A protein surface that mixes acidic, basic and uncharged side chains poses a problem of matching. A binder must fit its shape while placing suitable partners beside polar groups that would otherwise be satisfied by water. The site considered here, on the BREX-3 system P-loop-containing protein BrxF from Bacillaceae, spreads such a mixture across helices, strands and loops.

Target sequence: MSLRKQLETNIEAIKGQRYQFLLLSFQANIKSKITVALKEVGASTFNLNLLLANKLKELPISKRKRAVKDILREALNEVKDEVVYFERIEYLFDEELNQDPLKLFEYLSGNKVLLINWPGDVRVNGLSYGTPGHPEYYQVDGYQDHLVAL

Starting minibinder, 71 residues: MTKEEYEKLAKLAKQAKSPDGRFSDEEFDEIFDLLAEVRRESTDEGTSEFILDARMALTRALRRQAEQRRR

Structure prediction before any mutation:
């Protein structure tokens, strides 16, 4: 099955769910093919690392954590496309921002389908980024229904 | 992790930790991809620690560089 068809099938399956987001897990050697398939399904692309770095620099450090949600919501509201792709999200794991990325994706996915480049580990019963005891460590159980291994 | 991958990432991590280190947007993207790829190739604790340190350094470089562009 082509990558475009795999994306279309998973997008259709997640529509009508309470949280319309998908975590894409793929190896770098197919990144260009994934990029083409994302264009074919009509996805607008955001680099969250760059977007957040540029927007948050205008704020005092003490306000940055709370601002992430609104910055991303506003960016999504300016896009007309029904499907959006977050191509880089590693900044969300920064200890200074103290985000819960999966809860953030739940919040943002209301009226749009979100496709997310997942940079972390995938386990049988959950997801993680980093290693326990380190500042950027993130771990959550569940969300297997949102995972697409390509 | 190959010896070549390790040497490349070690050099890039050192550059990321330097106050003068700079990366283009394309270089950031490529380095994050390489870090993810190396992570998938290896499960040993030493490689995991190295990758984590490099990821943190790269994110800090991203933040530093954005702040410098404004002024």
């Amino acid at each position: 099955m082509s990558l475009r068809k795999q994306l279309e099938t998973n997008i259709e399956a997640i529509k009508g769910q309470r949280y319309q987001f998908l975590l894409l897990s793929f190896q770098a050697n197919i990144k260009s093919k994934i990029t083409v398939a994302l264009k074919e399904v009509g996805a607008s692309t955001f680099n969250l690392n760059l977007l957040l770095a540029n927007k948050l620099k205008e704020l005092p450090i003490s306000k940055r954590k709370r601002a992430v949600k609104d910055i991303l919501r506003e960016a999504l509201n300016e896009v007309k496309d029904e499907v959006v792709y977050f191509e880089r999200i590693e900044y969300l794991f920064d200890e200074e921002l103290n985000q819960d990325p999966l809860k953030l994706f739940e919040y943002l996915s209301g009226n749009k389908v979100l496709l997310i480049n997942w940079p972390g580990d995938v386990r049988v019963n959950g997801l993680s980024y980093g290693t326990p005891g380190h500042p950027e460590y993130y771990q959550v159980d569940g969300y297997q229904d949102h995972l697409v291994a390509l | 992790m190959t010896k070549e991958e390790y040497e490349k990432l070690a050099k890039l991590a050192k550059q990321a930790k330097s106050p003068d280190g700079r990366f283009s947007d394309e270089e950031f993207d490529e380095i994050f991809d390489l870090l993810a790829e190396v992570r998938r190739e290896s499960t040993d604790e030493g490689t995991s620690e190295f990758i984590l340190d490099a990821r943190m350094a790269l994110t800090r470089a991203l933040r530093r560089q954005a702040e410098q562009r404004r002024r």

The binder meets BrxF with its second and third helices. Each candidate carries one or more replacements in the working design, the highest-ranking binder so far. All structures and changes in binding come from computation, not experiment.

## Candidate 1: F32I

Replacing F32 in binder helix 2 with isoleucine is predicted to be severely damaging. The phenylalanine rests against target R88 and E90, whereas the candidate cannot be placed reliably on BrxF. A smaller, branched side chain probably cannot reproduce the broad face of the ring.

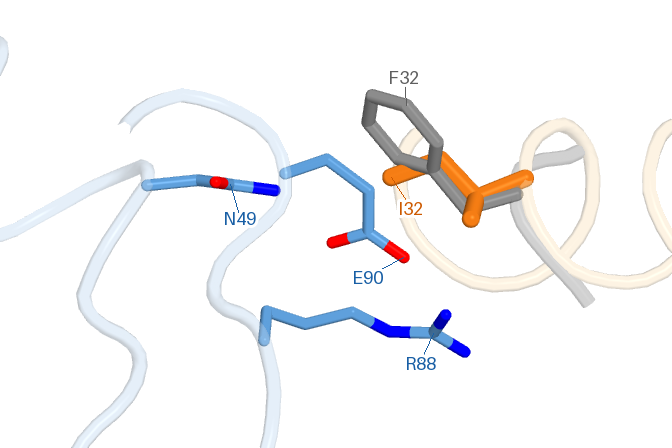
F32I beside target N49, R88 and E90, with the old side chain gray, the new one orange and target residues blue. These views use one predicted model apiece and draw its polar contacts as dashes; a bond that most other predictions lack is treated as absent in the text.

## Candidate 2: L62V

With L62V in helix 3, the candidate ranks higher and becomes the working design. Leucine touches target N49 and A53, while valine reaches only N49. Losing a contact need not be a cost, and the shorter side chain may sit more comfortably against this target helix.

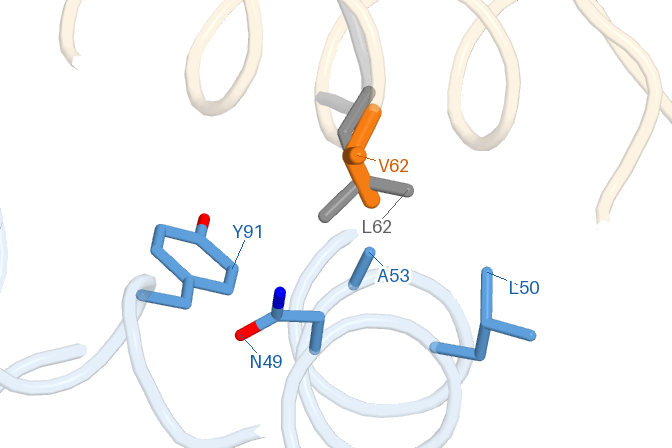
L62V with target N49, L50, A53 and Y91.

## Candidate 3: R55F and R60M

Together, R55F and R60M in helix 3 leave the ranking essentially unchanged and are not kept. Position 55 leaves target Y129 for N49, L50, A53 and Y91, while position 60 gives up its salt bridge to target E95 and finds no lasting partner. The binder sits differently, so new packing may offset the losses.

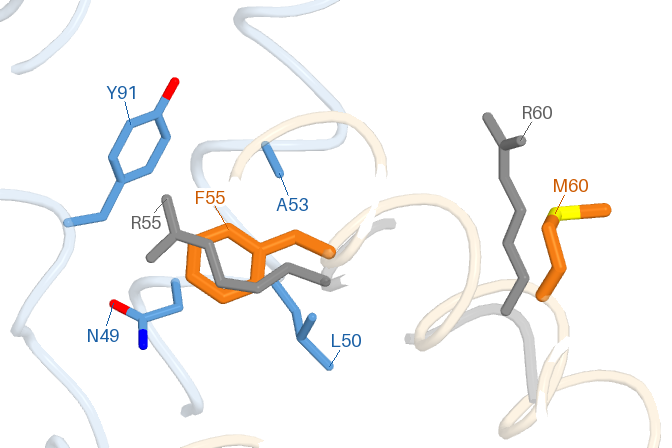
R55F and R60M with target N49, L50, A53 and Y91, the old binder superimposed on the new pose.

## Candidate 4: M56E and R63K

The helix 3 pair M56E and R63K ranks far lower, and no dependable binding arrangement emerges. In the working design, M56 lies against target P135 and E136, and R63 rests on target Y91 while pairing with D94 and E96. A glutamate beside E136 could be repelled, and lysine could lack arginine's reach, but this candidate cannot separate the effects.

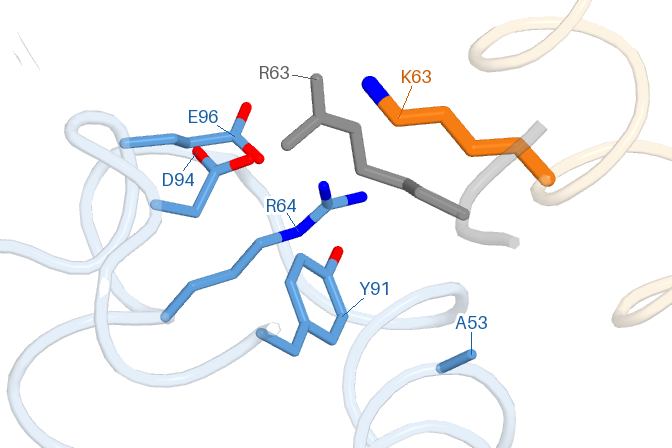
R63K with target A53, R64, Y91, D94 and E96.

## Candidate 5: D33W and R63K

Combining D33W in helix 2 with R63K is predicted to be damaging. Tryptophan spreads over target F26, A28, K31 and E87 but forfeits the aspartate's salt bridges to K31 and R88. Lysine keeps target Y91 and E96 but loses D94. Either loss of charge pairing could matter. Since K63 permits a defined complex here, suspicion for the previous result shifts toward M56E.

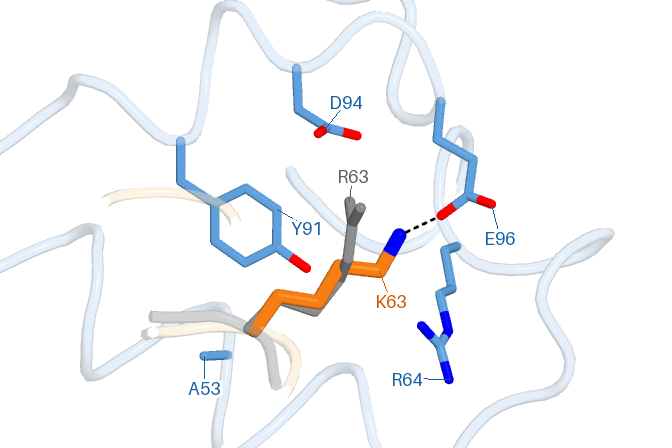
R63K in this candidate, near target A53, R64, Y91, D94 and E96.

## Candidate 6: D29Y and A66L

A candidate carrying D29Y in helix 2 and A66L in helix 3 ranks far lower, with its placement uncertain. D29 normally pairs with target K31 and R88, while A66 sits against target A53 and hydrogen-bonds through its backbone to K57. Lost charge at 29 or added bulk at either position could be responsible.

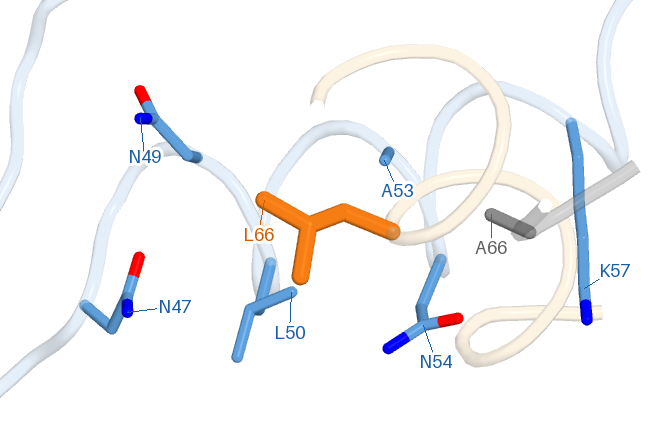
A66L overlaid on the earlier pose, with target N47, N49, L50, A53, N54 and K57.

## Candidate 7: M1G and D25N

M1G at the amino terminus and D25N in helix 2 are jointly predicted to be advantageous, and both are carried forward. Position 1 has no persistent target contact, and position 25 touches target L50 as before, so local contacts do not explain the gain. Farther away, target H134 exchanges a hydrogen bond with binder E49 for one with binder D53 and gains contact with binder M56.

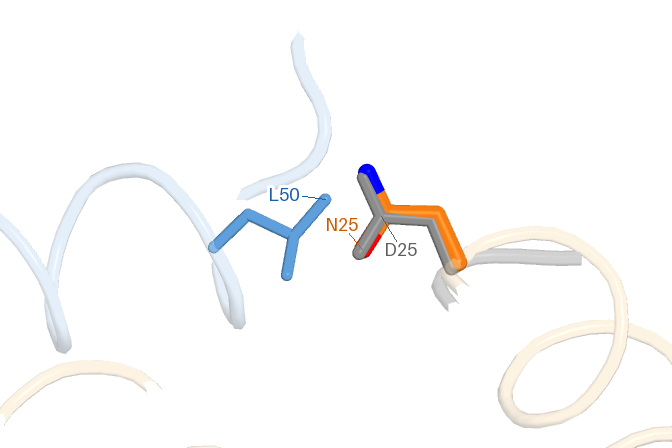
D25N beside target L50.

## Candidate 8: F23Y

F23Y, which adds a hydroxyl group in a binder loop, ranks far lower. Neither ring engages BrxF consistently, so the interface offers no explanation. An effect on the binder's own fold is possible.

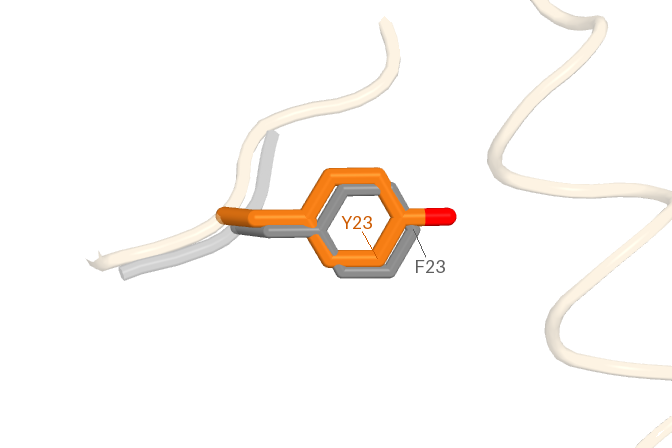
F23Y, with no target residue near enough to be drawn.

## Candidate 9: R39H

The helix 2 replacement R39H is predicted to be strongly damaging. Arginine's salt bridge to target D121 becomes a hydrogen bond from the shorter, usually neutral histidine. Elsewhere, binder D29 approaches the similarly charged target E87, and binder D53 and M56 lose contacts with target H134 and P135, respectively. In this setting, little appears to compensate for the losses.

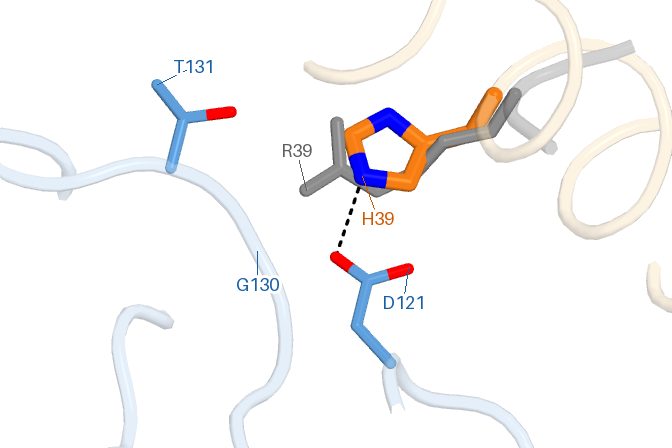
R39H with target D121, G130 and T131.

## Candidate 10: M56E

On its own, M56E ranks far lower and yields no trustworthy model of the complex. Methionine lies along target H134, P135 and E136, so glutamate would plausibly bring its negative charge against E136. This replacement is sufficient to produce an outcome like that of candidate 4.

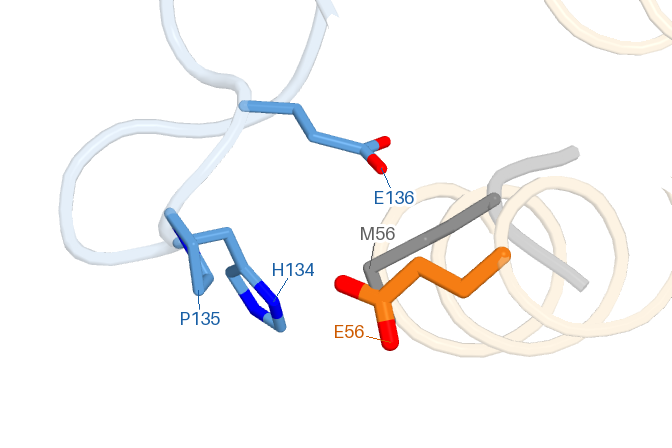
M56E with target H134, P135 and E136.

## Candidate 11: V62L

Restoring leucine through V62L is predicted to be highly damaging. Leucine adds target A53 and Y91 to valine's contact with N49, while binder D53 loses its hydrogen bond to target H134. The result agrees with candidate 2 and suggests that extra bulk here disturbs the seating of helix 3.

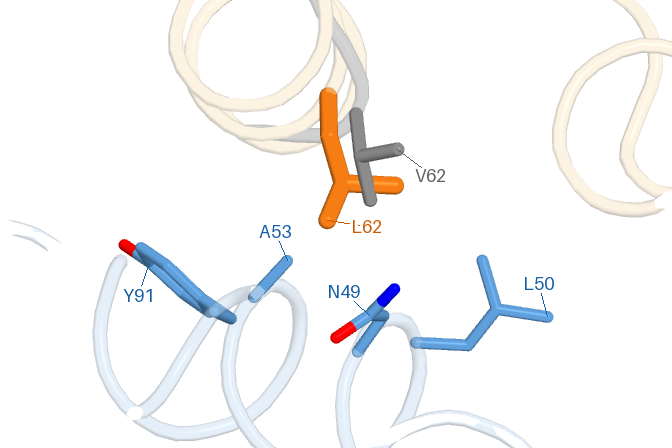
V62L with target N49, L50, A53 and Y91.

## Candidate 12: L52S

L52S in helix 3 ranks higher and enters the working design. Leucine simply leans on target G130, T131 and H134. Serine stays against H134 and hydrogen-bonds to the backbone and side chain of T131. Binder R39 also gains hydrogen bonds to target G130 and T131, although binder D53 loses its bond to H134. A small hydroxyl-bearing residue seems to suit this loop because it satisfies polar groups that leucine can only cover.

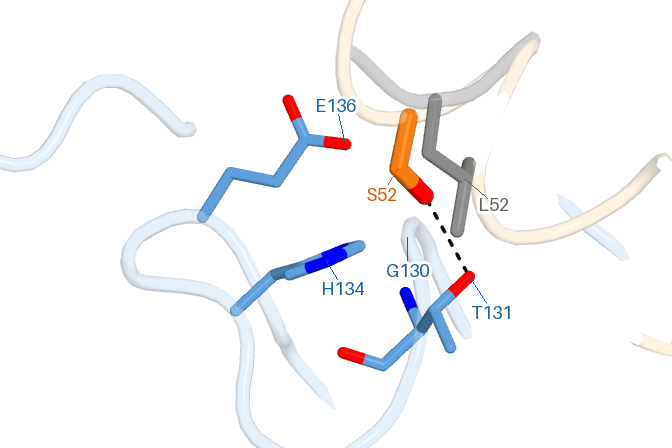
L52S with target G130, T131, H134 and E136.

## Candidate 13: M56S

M56S is predicted to be tolerated, with no clear gain, so methionine stays. Serine trades packing against target P135 and E136 for a hydrogen bond to E136. A large nonpolar side chain thus appears dispensable here, which supports charge as the likely difficulty with glutamate.

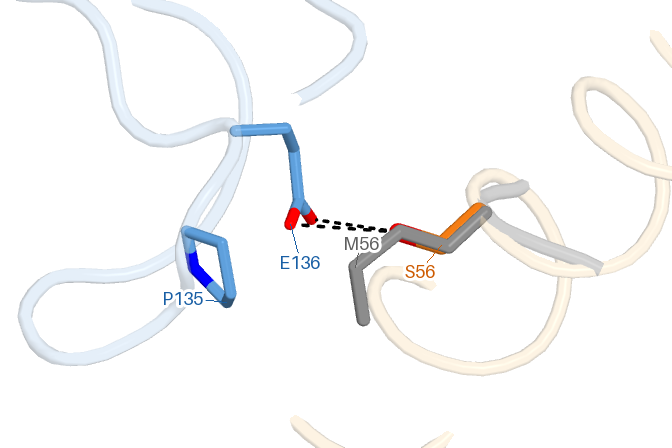
M56S beside target P135 and E136.

## Candidate 14: D29Y and D33L

When D29Y accompanies D33L, the candidate ranks far lower and finds no convincing position on BrxF. Both helix 2 aspartates form salt bridges with target K31 and R88, so removing them probably leaves this basic patch without partners. Their individual shares remain unresolved.

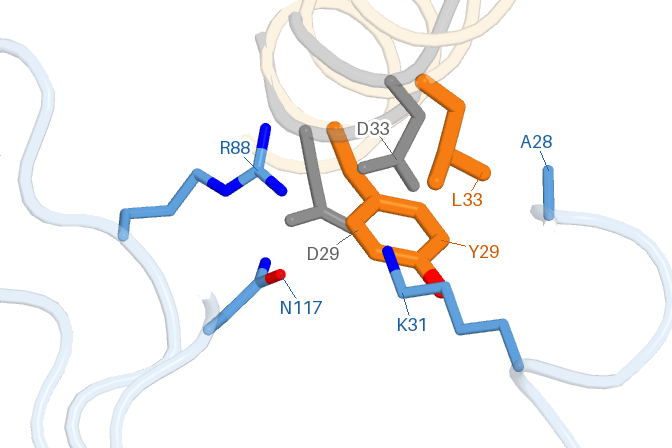
D29Y and D33L overlaid on the earlier pose, with target A28, K31, R88 and N117.

## Candidate 15: D33Q and S52N

D33Q with S52N ranks about level with the working design, which is retained. Glutamine loses the salt bridges but hydrogen-bonds to target R88 and N117 and touches F26, A28 and K31. Asparagine still bonds to target T131 and meets H134, though the bond to the T131 backbone disappears. Polar substitutes may preserve enough of each interaction.

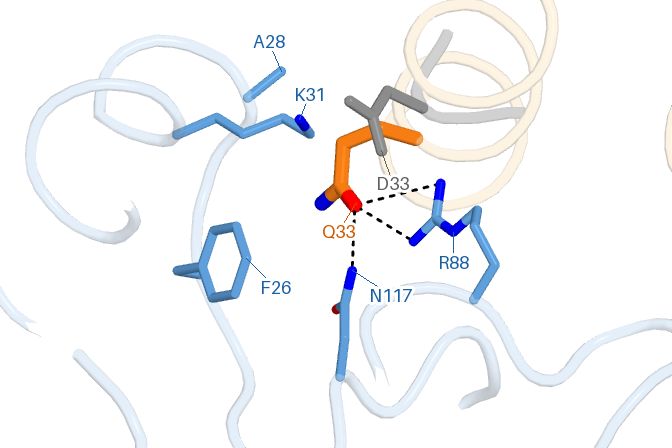
D33Q with target F26, A28, K31, R88 and N117.

## Candidate 16: E49M and R71Q

E49M in helix 3 and R71Q at the carboxyl terminus are predicted to be tolerated as a pair, but are not adopted. Methionine lies against target T131 and H134, giving up glutamate's hydrogen bond to H134. Position 71, previously without a regular partner, only grazes target K57 and E58. Binder S52 gains contact with target E136 as binder M56 loses it, so the changes may cancel.

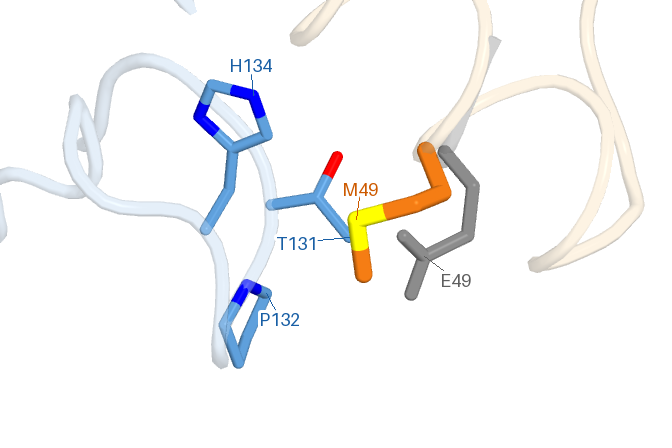
E49M with target T131, P132 and H134.

## Candidate 17: A36T

Introducing A36T into helix 2 makes the candidate rank far lower. Alanine just brushes target P119, whereas threonine touches and hydrogen-bonds to target Y129. Meanwhile binder D29 loses its salt bridge to target K31, and binder F32 leaves target R88. The larger, branched residue may shift the helix away from more valuable interactions.

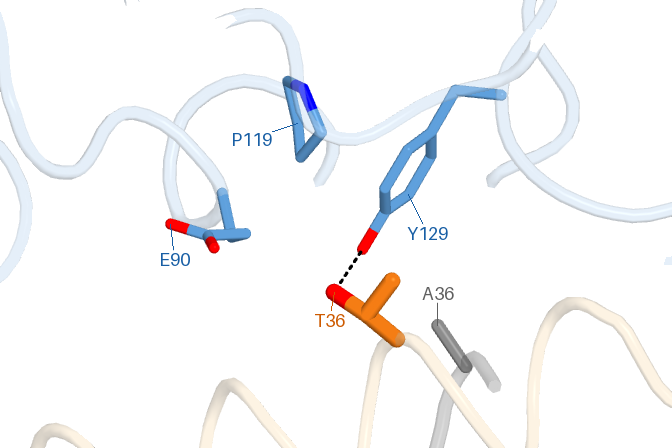
A36T with target E90, P119 and Y129, the old binder superimposed on the new pose.

## Candidate 18: R39H, E49M and T59V

The combination of R39H, E49M and T59V ranks higher, and all three are kept. H39 forgoes the salt bridge to target D121 but nestles against G130 and retains hydrogen bonds to the G130 backbone and T131. M49 covers target T131 and H134. In helix 3, position 59 moves from target Y91 and D94 to E90 and Y91.

No single replacement can take the credit. R39H ranks far lower in candidate 9, so its effect seems to depend on its surroundings, which now include S52, M49 and V59 in the binder.

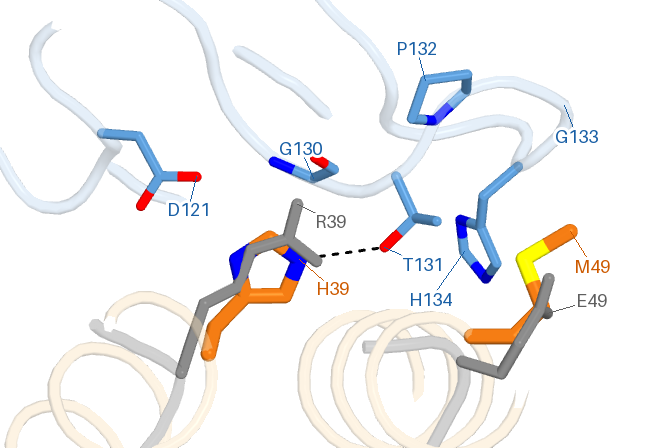
R39H and E49M with target D121, G130, T131, P132, G133 and H134.

## What BrxF asks of a binder

Candidate 18 is the best design overall and ranks far higher than the start. It carries M1G, D25N, R39H, E49M, L52S, T59V and L62V, and its interface is predicted with confidence.

Final sequence: GTKEEYEKLAKLAKQAKSPDGRFSNEEFDEIFDLLAEVHRESTDEGTSMFISDARMALVRAVRRQAEQRRR

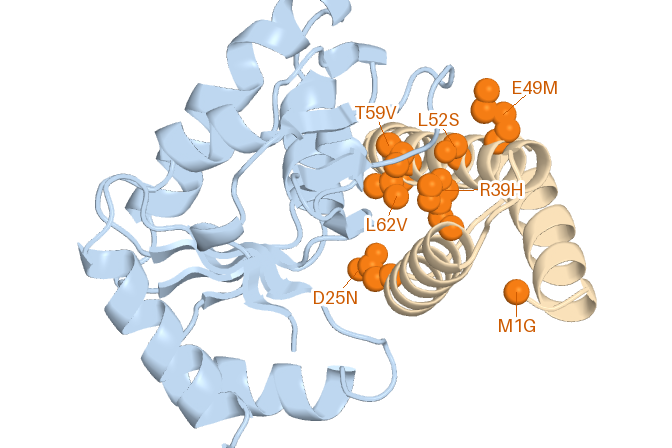
The final complex, with the target pale blue, the binder pale orange and side chains that differ from the start as orange spheres.

On binder helix 2, the predictions favor an aromatic F32 against target R88 and E90, flanked by aspartates at 29 and 33 facing the basic patch of target K31 and R88. Glutamine at 33 is tolerated in combination, and position 36 is best left small.

At the target loop from G130 to E136, the models favor a small hydrogen-bonding residue at binder position 52 and an uncharged one, methionine or serine, at 56. Binder H39 and M49 fit here as part of the final combination. Farther along helix 3, compact V59 and V62 meet target Y91 and N49, respectively. Binder R60 and R63 face the acidic target D94 and E96, and binder E67 pairs with target R64.

The predictions argue against isoleucine at binder position 32, threonine at 36, glutamate at 56, leucine at 62 and tyrosine at 23, and against combinations that put bulky uncharged residues at 29 or 33. They favor side chains matched to the site in size and polarity over those that merely touch more of it.